Scientist: What surface does this nanobody cover on its target, elongation factor Ts from the Patescibacteria group?

The target sequence is MMVSIDQLKQLREATGISIAECKKALIEAKGDLEKAKEILKKWGKEFAQKQSGRKAREGIVATYLHPNQKIGVILELNCETDFVAKSEDFQNLAHELCLQIASMNPPDTDSLFLQPWIKDETKTVKELMESYVAKFGENILIKKFNRYEI

The starting nanobody is QVQLVESGGGLVQTGGSLRLSCAASGRTSSIYIIGWFRQAPGKEREFVSSINRSGSLTFYANSVKGRFTISRDNAKNTVYLQMNSLKAEDTAVYYCAALVRPSSSTLSPSSYDYWGQGTQVTVSS

Structure prediction before any mutation:
């Protein structure tokens, strides 16, 4: 089955996943763009599960101060190489997690993972993390976070 | 074990183009990053460009940004370095290298466990 170049570009832009994987997903979906997105989501979950046992000793410390200046968050987000740690996408993920923690006040990482993501409540924070693990090919770990409120 | 073979080097005039290939074989599933490094006579090996497993992330040394493009074909386990607008300063032996372990220093040659034999690029006026 031939795959539309426009569909490939749309899928890559929507998911950030390689052209090769996007092409495979479109072929399996028989050209259905929405079905291809579901397939990539499933593959991302399977890939993230395979990566979850690896040590992640690189990373960043991210902070967020809410505009009212009464809620602050500090987060350590780990990955395996400084290549990923320095990337804009990794820094964006850390920021999204800080926003989630500030907004929803999870008591621990397990609770955080189960929360619906504030920007798209059809996904859990765990599913958001799994999509980034698939994109980077590296394990990503929320090492610790603190939320401070007055 | 990973094996890397470079090809595509040669002699080219200033302003010209070359495309280098790095074919990987062996335990390629263990690779995090394929990097291109170069070494001019009398100088240390320096970082040029790198690409991650999926092709979703790329990095370039400032000296080549805008002129070189790194890409990969996962079906062929091959990484390419398209070199445009070549300058005399680009003359060097170009090596591809594979990083197969977690690392905090992925721009450093010392982080890469597997190296190709190198391919000569010579840019003449």
């Amino acid at each position: 089955m031939m795959v539309s170049i426009d569909q490939l570009k749309q899928l890559r832009e929507a998911t950030g996943i390689s052209i090769a994987e996007c092409k495979k997903a479109l072929i399996e979906a028989k050209g259905d763009l929405e079905k291809a997105k579901e397939i990539l989501k499933k593959w991302g979950k399977e890939f993230a599960q395979k990566q979850s046992g690896r040590k992640a000793r690189e990373g960043i410390v991210a902070t967020y101060l809410h505009p009212n200046q009464k809620i602050g968050v500090i987060l350590e987000l780990n990955c395996e190489t400084d290549f990923v740690a320095k990337s804009e996408d990794f820094q964006n993920l850390a920021h999204e997690l800080c926003l989630q923690i500030a907004s929803m006040n999870p008591p621990d990482t397990d609770s955080l993972f189960l929360q619906p993501w504030i920007k798209d409540e059809t996904k859990t924070v765990k599913e958001l993390m799994e999509s980034y693990v698939a994109k980077f090919g590296e394990n990503i770990l929320i090492k610790k976070f603190n939320r401070y409120e007055i | 074990q990973v094996q890397l073979v470079e090809s595509g080097g040669g002699l080219v005039q200033t302003g010209g183009s070359l495309r280098l290939s790095c074919a990987a074989s062996g335990r390629t599933s263990s690779i995090y990053i394929i990097g291109w490094f170069r070494q001019a006579p009398g100088k240390e090996r320096e970082f040029v460009s790198s690409i991650n497993r999926s092709g979703s992330l790329t990095f370039y040394a400032n000296s080549v940004k805008g002129r070189f493009t790194i890409s990969r074909d996962n079906a062929k386990n091959t990484v390419y370095l398209q070199m445009n607008s070549l300058k005399a300063e680009d003359t060097a032996v170009y090596y591809c290298a594979a990083l197969v372990r977690p690392s905090s220093s992925t721009l450093s040659p010392s982080s890469y466990d597997y190296w190709g034999q190198g391919t000569q690029v010579t840019v003449s006026s």

Colleague: A patch of loops and helices, including target residues E80 to V84 and K135 to E138. Numbering runs sequentially along each chain, without an antibody scheme. All structures and outcomes here are computed, and no affinity is measured.

Scientist: What does the nanobody mutation Y32R do in CDR1?

Colleague: Predicted affinity is essentially unchanged, so the start remains the baseline. Tyrosine hydrogen-bonds to target R54 and E80 and lies against E138. Arginine forms a salt bridge with E80 but brings positive charge near R54, so gain and cost may cancel.

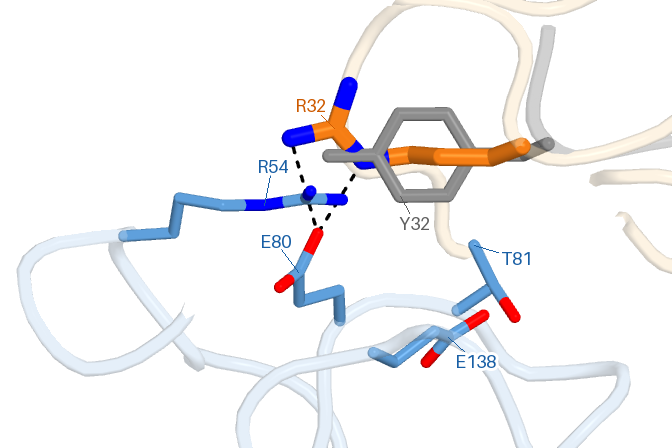
Y32R beside target R54, E80, T81 and E138, with the old side chain gray, the new one orange and target residues blue. Throughout, dashed lines are the polar contacts of just the one model drawn; the text follows the consensus of the predictions, so the two can differ.

Scientist: And T106G, in CDR3?

Colleague: Predicted affinity falls. Threonine hydrogen-bonds to target D82 through both backbone and side chain, and rests against T81 and F83. The variant has no reliable pose, perhaps because glycine removes the hydroxyl and loosens the loop.

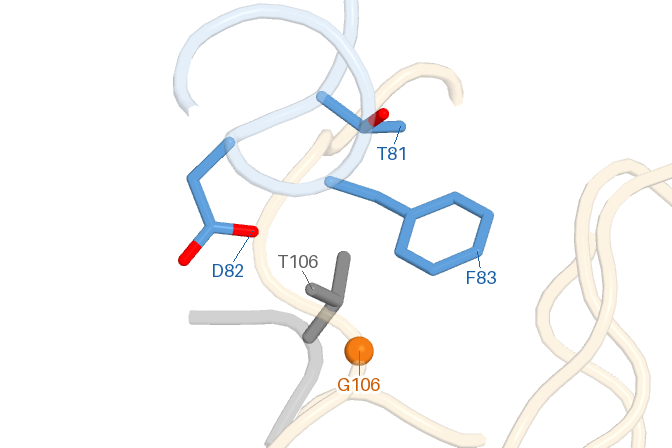
T106G overlaid on the earlier pose, with target T81, D82 and F83.

Scientist: How does S103Y fare in that loop?

Colleague: It is predicted to impair binding. Serine's backbone hydrogen-bonds to the backbone of target E80 and D82. With tyrosine the docking becomes uncertain, suggesting that a bulky ring hinders such a close approach.

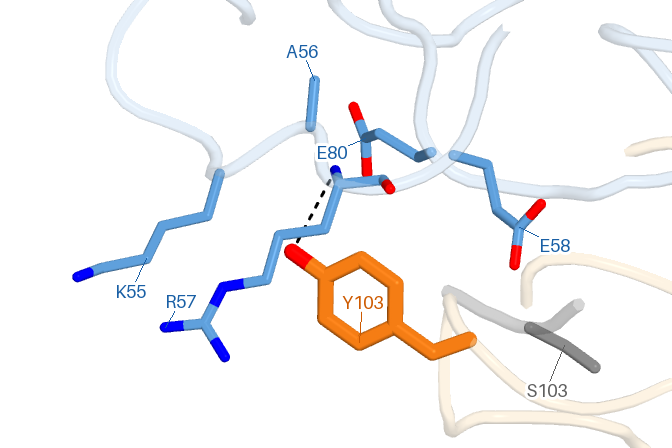
S103Y near target K55, E58 and E80.

Scientist: What about P102N, next door?

Colleague: Predicted binding is weaker. Proline sits against target E80, while asparagine yields no dependable pose. The rigid ring may shape the loop for S103's backbone bonds.

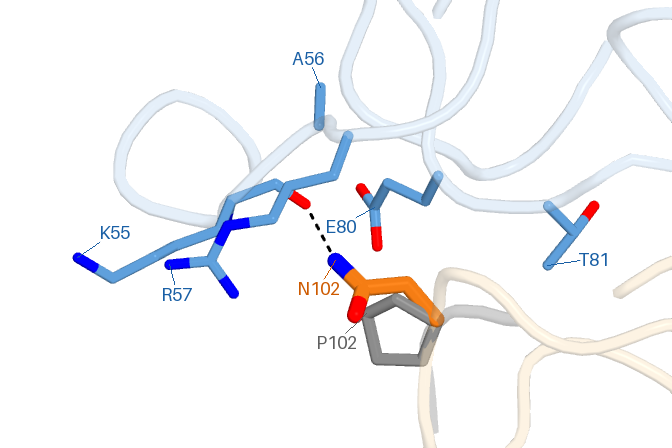
P102N near target K55, E80 and T81.

Scientist: What happens with I33F in CDR1?

Colleague: Predicted affinity rises, making this the baseline. Both side chains touch target F83, but an aromatic partner may fit that ring better. Nanobody F47 and S50 now meet F83 too, and S104 hydrogen-bonds to target E58. Meanwhile nanobody N52 and L57 lose contact with F83, and L57 also leaves target V84.

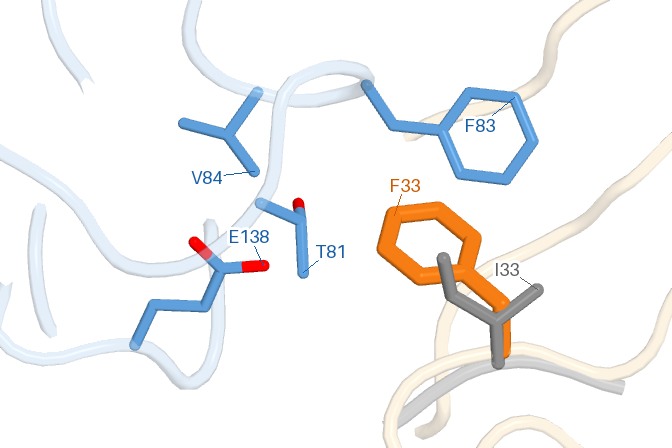
I33F beside target T81, F83, V84 and E138.

Scientist: And F59W, in CDR2?

Colleague: Predicted affinity falls sharply. Phenylalanine lies against target F83 and S87. The tryptophan variant cannot be placed confidently, so its double ring may be too large here.

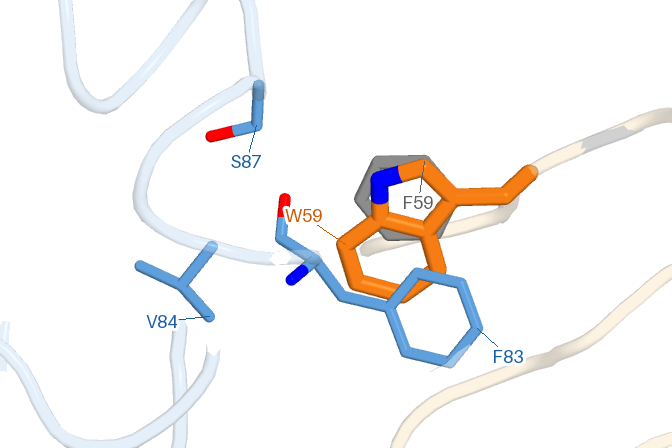
F59W overlaid on the earlier pose, with target F83, V84 and S87.

Scientist: Suppose S54R in CDR2 comes with T106S in CDR3?

Colleague: Predicted binding is stronger, and both join the baseline. Nanobody S54 only grazes target S18 and K135, whereas arginine reaches the backbone of A134 with a hydrogen bond and lies along K135 and G137. S106 keeps threonine's hydrogen bonds to target D82 and its F83 contact, with less packing overall. Nanobody L57 gains contact with V84 and S87, while S104 loses its E58 bond. Neither mutation can be credited alone.

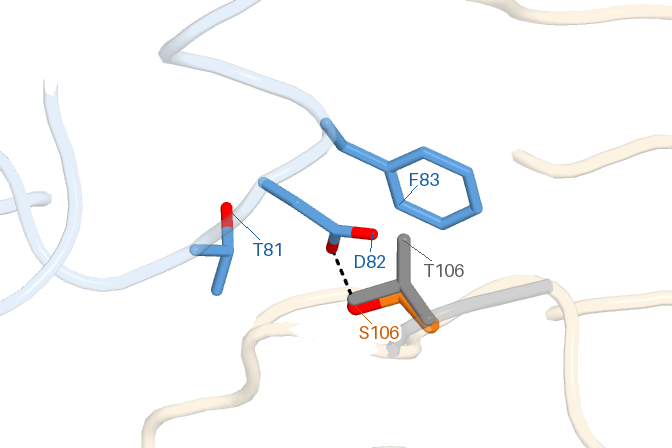
T106S beside target T81, D82 and F83.

Scientist: What does G55L do in CDR2?

Colleague: Predicted affinity is much lower, with no trustworthy pose. Glycine scarcely brushes target R12, so lost contacts explain little. This turn may need glycine's flexibility or small size.

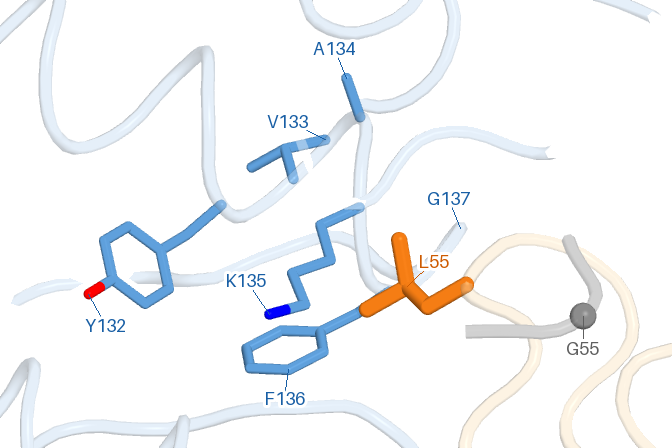
G55L overlaid on the earlier pose, with target Y132 through G137.

Scientist: How about Y32L together with F59Y?

Colleague: Predicted affinity holds about level, and the baseline stays. Leucine gives up tyrosine's hydrogen bonds to target R54 and E80, keeping only packing against E80. Y59 retains contact with target F83 and adds a hydrogen bond to its backbone, while nanobody R53 settles against target F47. The mutations may offset each other, or each may matter little.

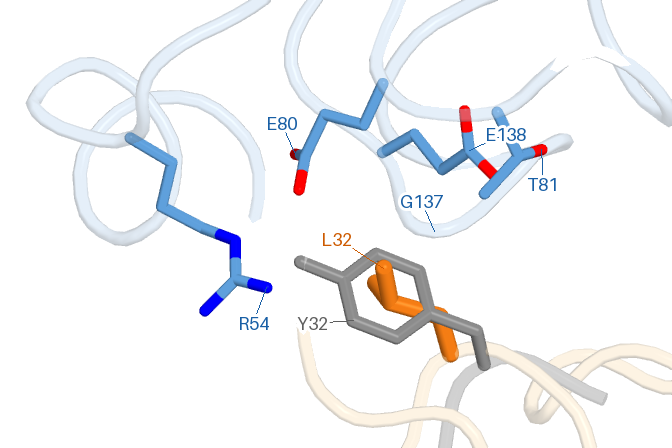
Y32L near target R54, E80, T81 and E138.

Scientist: And F59S by itself?

Colleague: Predicted binding is far weaker. The ring that meets target F83 is gone, and the pose becomes unreliable. Taken with tryptophan and tyrosine, this suggests that the position suits a single aromatic ring.

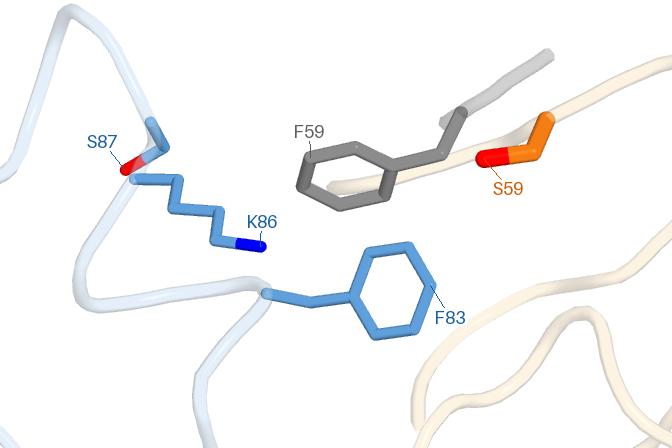
F59S near target F83, K86 and S87.

Scientist: What comes of pairing G55D with S104Y?

Colleague: The pair is predicted to impair binding severely. Aspartate touches target S18, where glycine had only a faint contact with R12. Nanobody S104 rests against target E58, but tyrosine merely skims E58 and D82. Replacing the glycine may again be costly, though either mutation could be responsible.

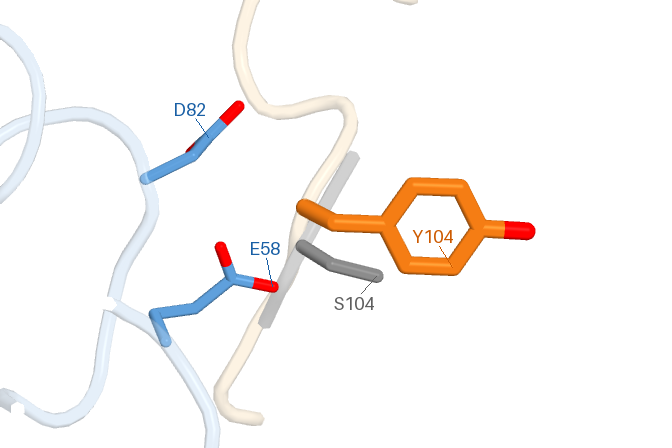
S104Y near target E58 and D82.

Scientist: What about R53W in CDR2?

Colleague: Predicted affinity is higher, so this variant becomes the baseline. Arginine hardly reaches target F47, and tryptophan makes no persistent contact with the target. The contacts do not explain the gain.

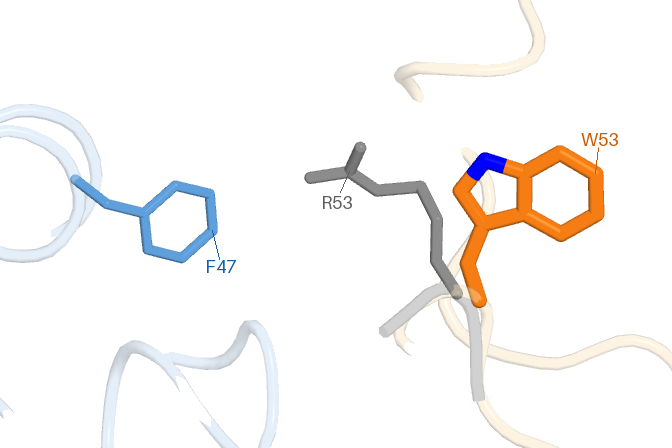
R53W with target F47.

Scientist: How does P102N behave on this baseline?

Colleague: Predicted affinity drops steeply. Proline still lies against target E80, and asparagine again leaves the docking unresolved, consistent with a role for proline in holding CDR3's shape.

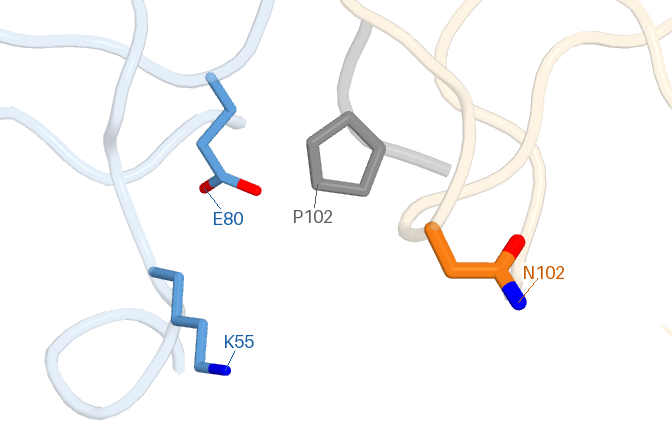
P102N overlaid on the earlier pose, with target K55 and E80.

Scientist: And L107T, further along CDR3?

Colleague: Predicted binding is about as strong, and the baseline is kept. Both side chains touch target F83, so a smaller, more polar residue seems sufficient here.

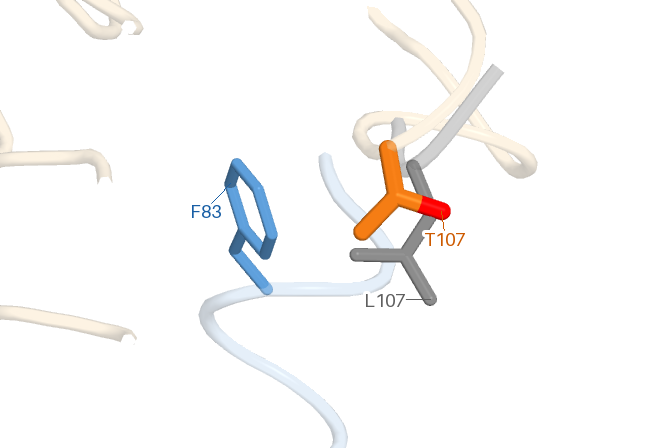
L107T beside target F83.

Scientist: What if F59G is combined with S106N?

Colleague: Predicted affinity is far lower, and no convincing pose emerges. Glycine removes a ring from beside target F83, while asparagine replaces the serine that hydrogen-bonds to D82. Given F59S, losing the ring could be enough, so asparagine's own effect is unknown.

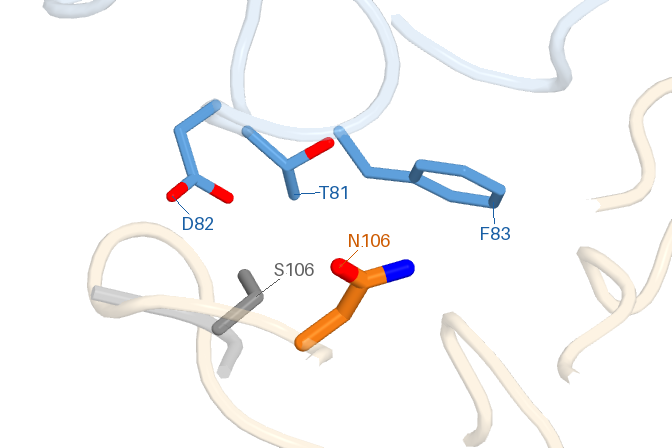
S106N near target T81, D82 and F83.

Scientist: What does N52Y do in CDR2?

Colleague: It is predicted to impair binding greatly. Asparagine hydrogen-bonds to the backbone of target F136. The tyrosine variant has no settled pose, possibly because the long ring cannot make that bond and crowds its neighbours.

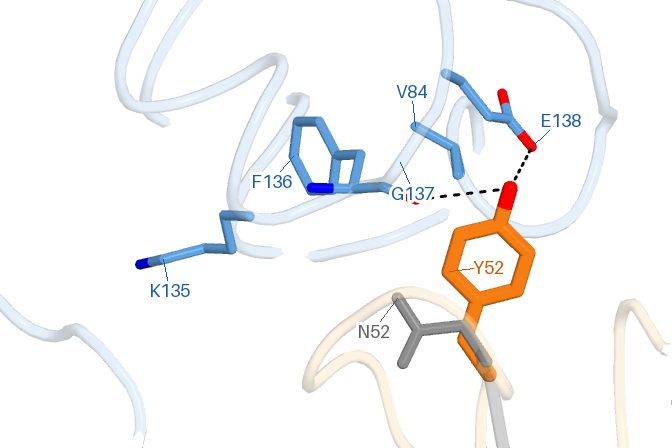
N52Y near target V84, K135, F136 and E138.

Scientist: Which design comes out best overall?

Colleague: The one carrying I33F, R53W, S54R and T106S. Its predicted binding is far stronger than the start's, with moderate confidence in the modelled interface.

Its sequence is QVQLVESGGGLVQTGGSLRLSCAASGRTSSIYFIGWFRQAPGKEREFVSSINWRGSLTFYANSVKGRFTISRDNAKNTVYLQMNSLKAEDTAVYYCAALVRPSSSSLSPSSYDYWGQGTQVTVSS

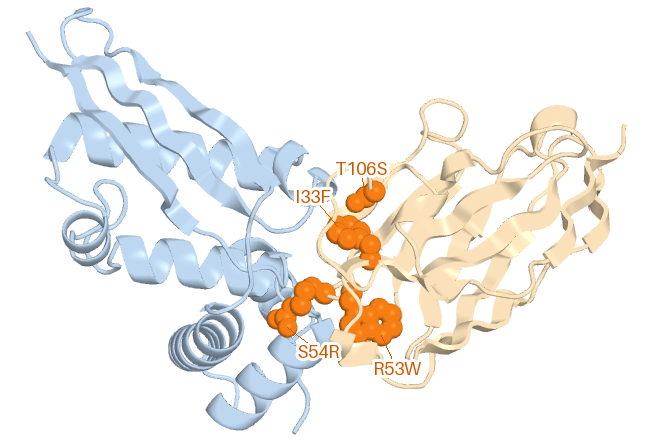
The whole final complex, with the target pale blue, the nanobody pale orange and side chains that differ from the start as orange spheres.

Scientist: So what does this target want from a binder?

Colleague: The predictions favor surrounding target F83 with hydrophobic side chains, especially single aromatic rings at nanobody positions 33 and 59, supported by framework F47. Along target E80 to D82, they favor proline at nanobody 102, a compact serine at 103 for backbone pairing, and a small hydroxyl-bearing residue at 106. At target A134 to F136, they favor hydrogen bonds to the backbone, supplied by nanobody N52, R54 and S56.

Tryptophan is favored at nanobody 53 for unclear reasons, while 32 and 107 appear tolerant. The predictions argue against tyrosine at 52 or 103, tryptophan or a tiny side chain at 59, glycine at 106, and replacing G55 or P102.